Student: The target is a DUF1830 domain-containing protein from Cyanophyceae: MIRFFPLAASSKVRCTYHNESDRFQIIRVIEEGQWLERTLAAGQRLKFEAYRNSHVDIYIADMAMMVLSDRLSCEGLID

The starting binder is a nanobody, numbered sequentially: EVQLQESGGGLVQAGGSLRLSCAASGSIADALAVGWYRQAPGKQREVVAVILGGGELYYVDSVKGRFTISRDNAKNTVYLQMNSLKPEDTAVYYCNVLLRGPGFSSEWGKGTLVTVSS

Co-folded model of the target and the binder:
Amino acid sequence: MIRFFPLAASSKVRCTYHNESDRFQIIRVIEEGQWLERTLAAGQRLKFEAYRNSHVDIYIADMAMMVLSDRLSCEGLID
Amino acid sequence: EVQLQESGGGLVQAGGSLRLSCAASGSIADALAVGWYRQAPGKQREVVAVILGGGELYYVDSVKGRFTISRDNAKNTVYLQMNSLKPEDTAVYYCNVLLRGPGFSSEWGKGTLVTVSS
Repeated sequence: MIRFFPLAASSKVRCTYHNESDRFQIIRVIEEGQWLERTLAAGQRLKFEAYRNSHVDIYIADMAMMVLSDRLSCEGLID
Repeated sequence: EVQLQESGGGLVQAGGSLRLSCAASGSIADALAVGWYRQAPGKQREVVAVILGGGELYYVDSVKGRFTISRDNAKNTVYLQMNSLKPEDTAVYYCNVLLRGPGFSSEWGKGTLVTVSS
């Protein structure tokens, strides 16, 4: 029988996302039941705290519409 | 819902200046972005200048040093000062407000025509 031990309460990790494009972006850090939303200028970095399994959605402007460009795991953005 | 009205377009000689205004029917202080786009005949609508929610400014390269975006939150108005105008700046200029929400919500003005003659 495989047993799963409960882990200690999850703690958030420090993350950085870097807008390496030459355009502004909208960033959503997605957590259960809510999200944090920020605008980033070209070249700007966003520092935030998130759980490792949280995701970051990256939106770019395409003909004046915001479209989802990428979805990133916060684990890949840990400092 | 916010309604937008542009004004200030017209005919101007190359090297001249115009100031565009965009009056909003309600508060735009919490918008994700406010700005100006333009569409020349036969071309796709393109970003010109944007004020981001954090206060950072963005300009397309072709207008840097010539155009200045600003806002007056008390009047719910966004401005575009256009100096050293060139014929290639000829386009319909649109005000845009990007609002928060699950799918994002863009509000557009009806546009104001800017014609720059040589």

All structures and binding outcomes here are computed predictions, not measurements.

What happens to affinity when S106N is introduced into the binder's CDR3?

Tutor: Predicted affinity falls. Neither the starting binder nor this mutant settles into a reliable pose, so contacts cannot explain why. The start remains the running best.

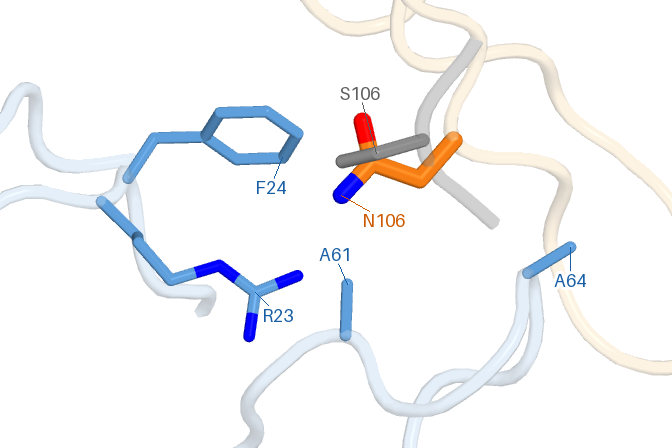
S106N near target R23, F24, A61 and A64, with the old binder overlaid on the new pose (old side chain gray, new orange, target residues blue). Only one of the repeated predictions is pictured each time, with dashes for its possible hydrogen bonds; some don't hold up in repeat predictions, and the text doesn't count them.

Student: Is binding lower or higher after L98I, also in CDR3?

Tutor: Higher, as modelled, and it becomes the running best. A credible pose emerges, with I98 against target A64 and M66. Isoleucine branches closer to the backbone, which may fit this hydrophobic patch better.

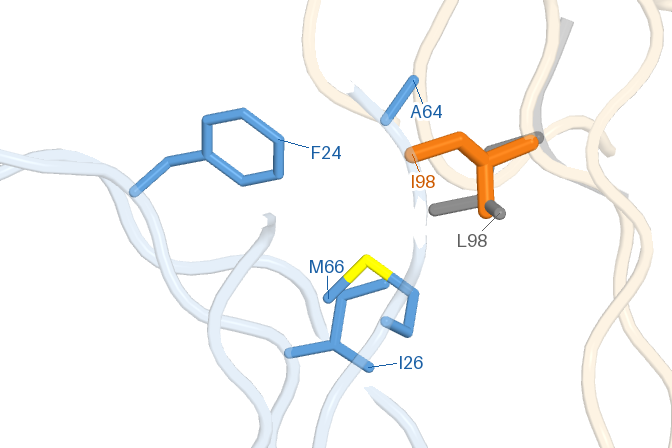
L98I with target F24, I26, A64 and M66.

Student: In CDR1, A33 touches target F24, while binder S106 hydrogen-bonds to the target's A64 backbone. With A33L and S106N, is binding tightened or loosened?

Tutor: Tightened, by the look of the prediction, so both carry forward. L33 still meets F24, and N106 bonds to the target's M63 backbone while touching A64 and M66. Binder Y58, I98 and W108 gain contacts, though L52 and E56 leave target A41. Leucine may cover F24 better, and asparagine may suit the established pose, but neither earns separate credit.

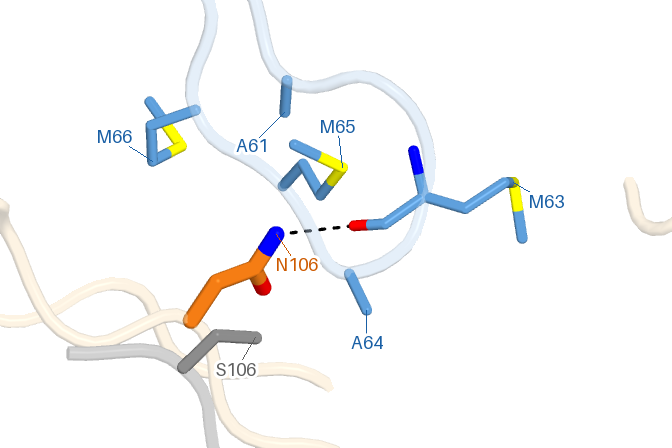
S106N with target A61 and M63 through M66.

Student: CDR1's L32 rests on target I26 and E37 and bonds through its backbone to T39. The backbone of CDR3's G101 bonds to target R28. Should we expect L32Y with G101Y to improve the binder?

Tutor: No, expect a steep decline. Y32 adds hydrogen bonds to R28 and E37, but Y101 disengages, and binder P102 loses target R28 and W35. Disturbing that loop probably outweighs the new bonds.

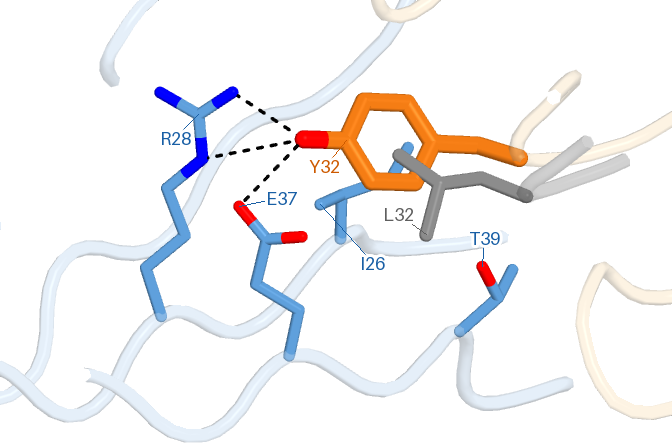
L32Y with target I26, R28, E37 and T39.

Student: CDR2's L52 lies against target F24 and T39, and binder I98 against target I26 and M66. What happens to affinity with L52F and I98L?

Tutor: Predicted affinity falls sharply, and no dependable pose remains. Phenylalanine may crowd its site, and I98L undoes an earlier gain, but their effects cannot be separated.

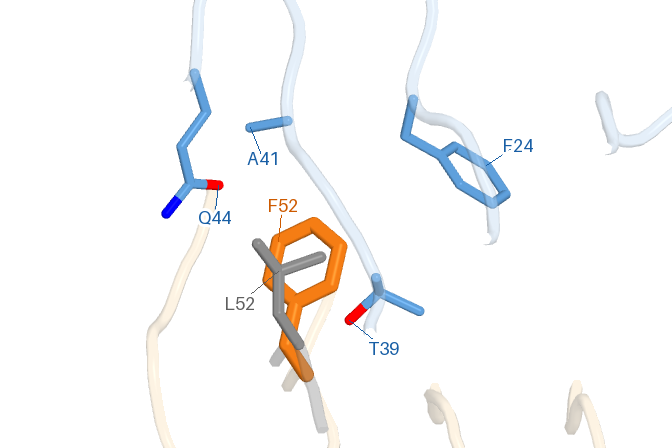
L52F with target F24, T39, A41 and Q44.

Student: G53 in CDR2 only grazes target T39. Is binding lower or higher after G53D?

Tutor: Higher in the prediction, giving a new running best. D53 sits against target R38 and hydrogen-bonds to the T39 backbone. A short acidic side chain plausibly suits this positively charged spot.

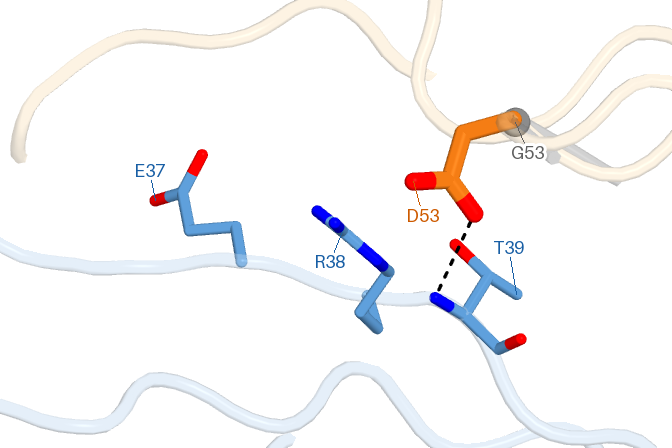
G53D with target E37, R38 and T39.

Student: CDR3's R100 forms a salt bridge with target E37. Does R100L tighten or loosen binding?

Tutor: It loosens greatly, going by the model. Leucine still touches E37 but cannot pair with its charge, the likely cost. Binder N106 also slips off target A64.

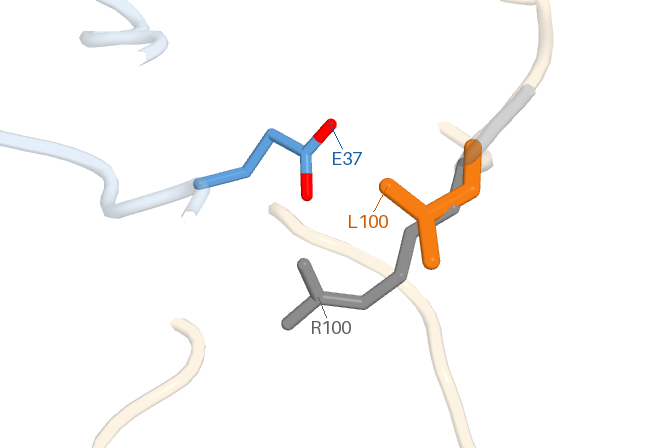
R100L with target E37.

Student: Binder D53 engages target R38 and T39, and binder N106 engages target M63, A64 and M66. Should we expect improvement from D53G with N106T?

Tutor: No, expect a large decline. G53 merely brushes T39, and T106 retains only A64. Both positions give up hydrogen bonds to the target's backbone, so both may contribute.

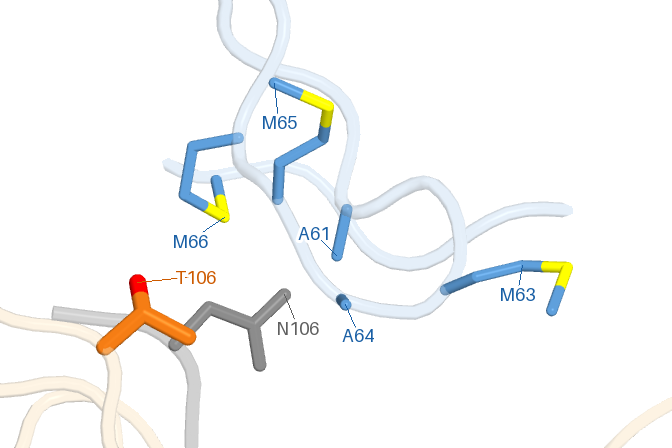
N106T with target A61 and M63 through M66.

Student: CDR2's Y58 leans on target F24. What happens to affinity if Y58F accompanies N106P, replacing that same asparagine?

Tutor: Computed affinity falls. F58 keeps F24, and P106 touches target A64, M65 and M66 but lacks the M63 hydrogen bond. Nonpolar contact seems a poor substitute, although Y58F could also matter.

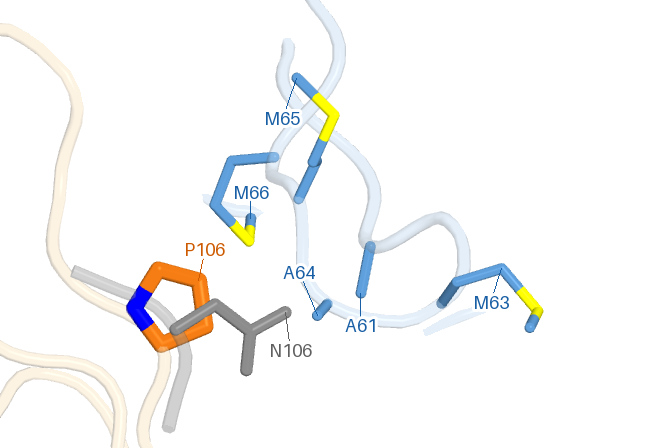
N106P with target A61 and M63 through M66.

Student: Binder L33 covers target F24, and CDR3's F104 nestles among target I26, R28, Y59 and M66. Is binding lower or higher after L33G and F104L?

Tutor: Much lower, as predicted. G33 makes no lasting contact, and L104 misses M66. Some contacts appear elsewhere, but binder V47 leaves F24, and binder E56 and N106 lose hydrogen bonds. Shrinking both hydrophobic side chains probably unsettles the fit.

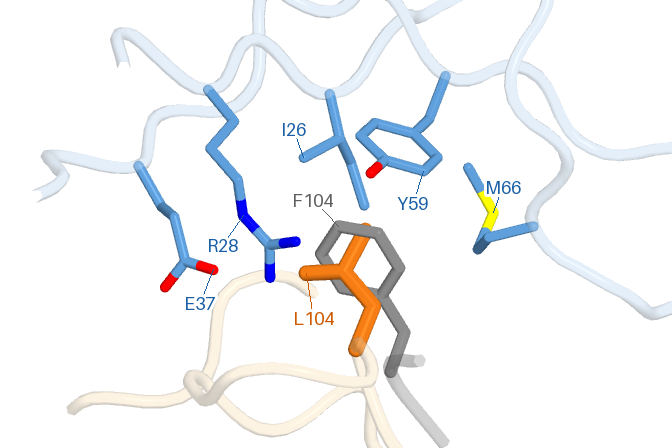
F104L with target I26, R28, E37, Y59 and M66.

Student: With L52D, replacing the binder's leucine on target F24 and T39, is binding tightened or loosened?

Tutor: Loosened considerably, the model suggests. D52 hardly reaches either residue. Contacts around T39 rearrange, and binder V47 and E56 lose target F24 and Q44, respectively. A charge is probably unwelcome beside the F24 ring.

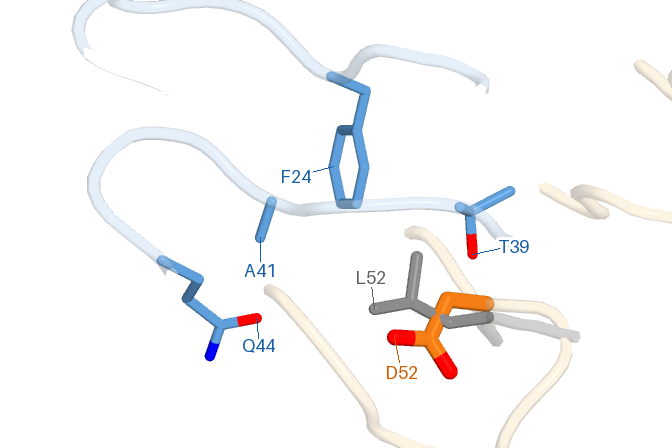
L52D with target F24, T39, A41 and Q44.

Student: Binder L33 meets target F24, and binder D53 holds target R38 and T39. Would we expect L33M with D53G to help?

Tutor: No, expect a major decline. M33 reaches both F24 and T39, but G53 gives up R38 and the hydrogen bond. Losing aspartate is the likelier cause, since adding it alone is favorable.

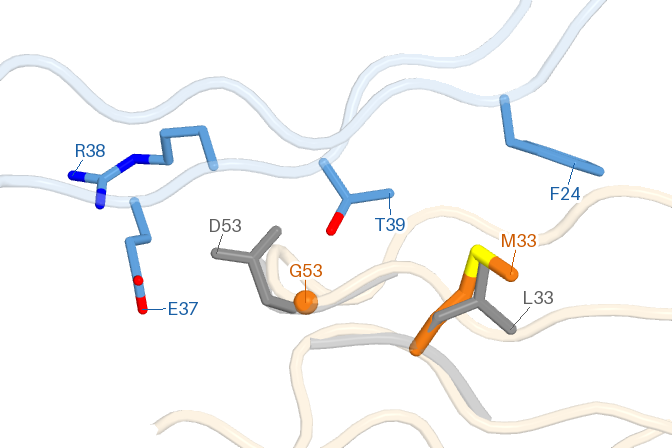
L33M and D53G with target F24, E37, R38 and T39.

Student: Together, binder L32 and L33 contact target F24, I26, E37 and T39. What happens to affinity with L32A and L33T?

Tutor: Modelled affinity drops steeply, and the binder's placement becomes uncertain. These smaller side chains may leave CDR1 too little hydrophobic surface to anchor it.

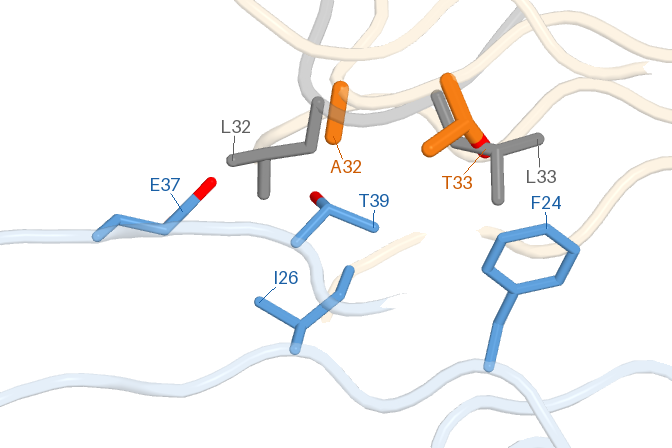
L32A and L33T with target F24, I26, E37 and T39.

Student: In CDR2, G54 has no consistent target contact, and E56 hydrogen-bonds to target Q44. Is binding lower or higher after G54A and E56D?

Tutor: Predicted binding is higher, and this mutant becomes the running best. A54 stays uninvolved and D56 keeps the Q44 bond, so these contacts don't explain the gain. Alanine and the shorter acid might reduce flexibility.

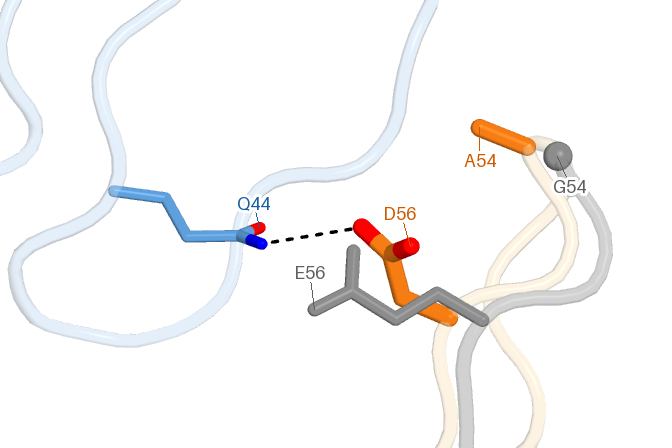
E56D and G54A with target Q44.

Student: The binder's G101 backbone bonds to target R28. With G101F alone, is binding tightened or loosened?

Tutor: Greatly loosened, according to the prediction. That bond disappears, binder P102 loses target R28 and W35, and binder N106 loses target M66. This echoes G101Y, suggesting that the loop needs glycine's small size or backbone freedom.

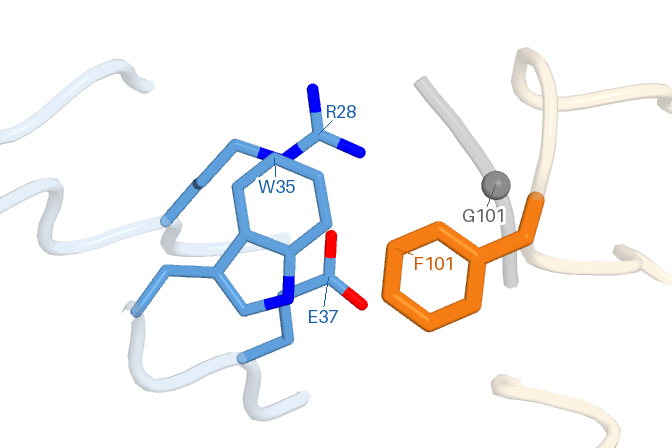
G101F with target R28, W35 and E37.

Student: Neither V34 in CDR1 nor S105 in CDR3 reliably touches the target. Should we expect V34L with S105R to improve things?

Tutor: No, expect no meaningful change, and the running best stands. The replacements also make no persistent contact, which probably explains it.

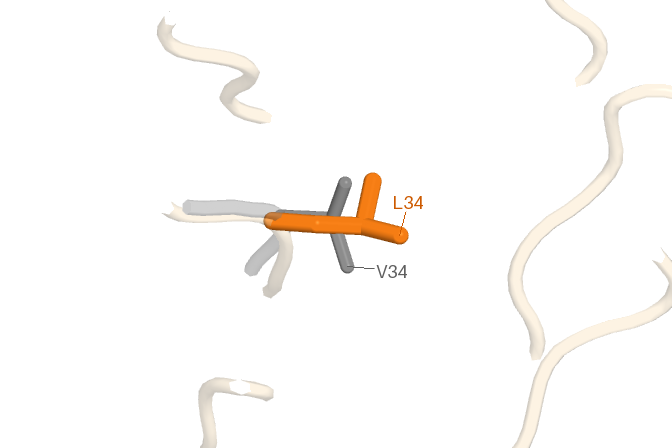
V34L, with no target residue close enough to draw.

Student: Binder D53 now forms a salt bridge with target R38, besides its T39 backbone bond. CDR3's P102 touches target W35 and bonds through its backbone to R28. What happens to affinity with D53E and P102I?

Tutor: Predicted affinity falls a long way. Those contacts all survive, and E53 even adds a hydrogen bond to T39, so they offer no explanation. Perhaps proline's rigidity or aspartate's shorter reach matters.

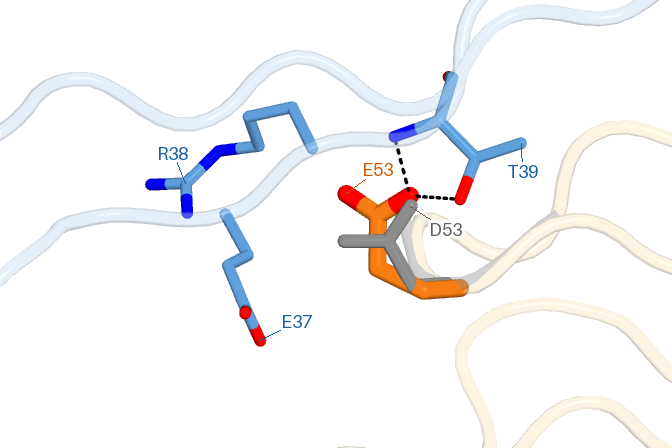
D53E with target E37, R38 and T39.

Student: Which design is best overall?

Tutor: The one carrying A33L, G53D, G54A, E56D, L98I and S106N. It is predicted to bind far better than the start, with a confidently modelled interface: EVQLQESGGGLVQAGGSLRLSCAASGSIADALLVGWYRQAPGKQREVVAVILDAGDLYYVDSVKGRFTISRDNAKNTVYLQMNSLKPEDTAVYYCNVILRGPGFSNEWGKGTLVTVSS

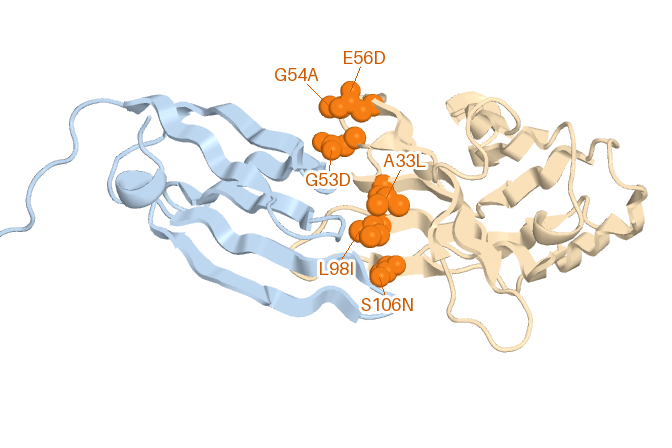
The final complex, with the target pale blue, the binder pale orange and side chains differing from the start as orange spheres.

Student: What does this target want from a binder?

Tutor: The predictions favor hydrophobic cover for target F24, supplied by binder L33, V47, V50, L52 and Y58. They also favor binder L32, a branched I98 and an aromatic F104 across the patch around target I26 and M66.

Around these, they favor matched polar groups: binder R100 for target E37, and aspartates at binder 53 and 56 for target R38 and Q44. Binder N106 and W108 hydrogen-bond to the target's M63 backbone, while the binder's G101 and P102 fit against target R28 and W35.

They argue against charge at binder 52, aromatic bulk at 101, removing the charges at 53 or 100, and shrinking several hydrophobic anchors together. Extra hydrogen bonds are no guarantee of better predicted binding, particularly when the CDR3 glycine or proline is replaced alongside them.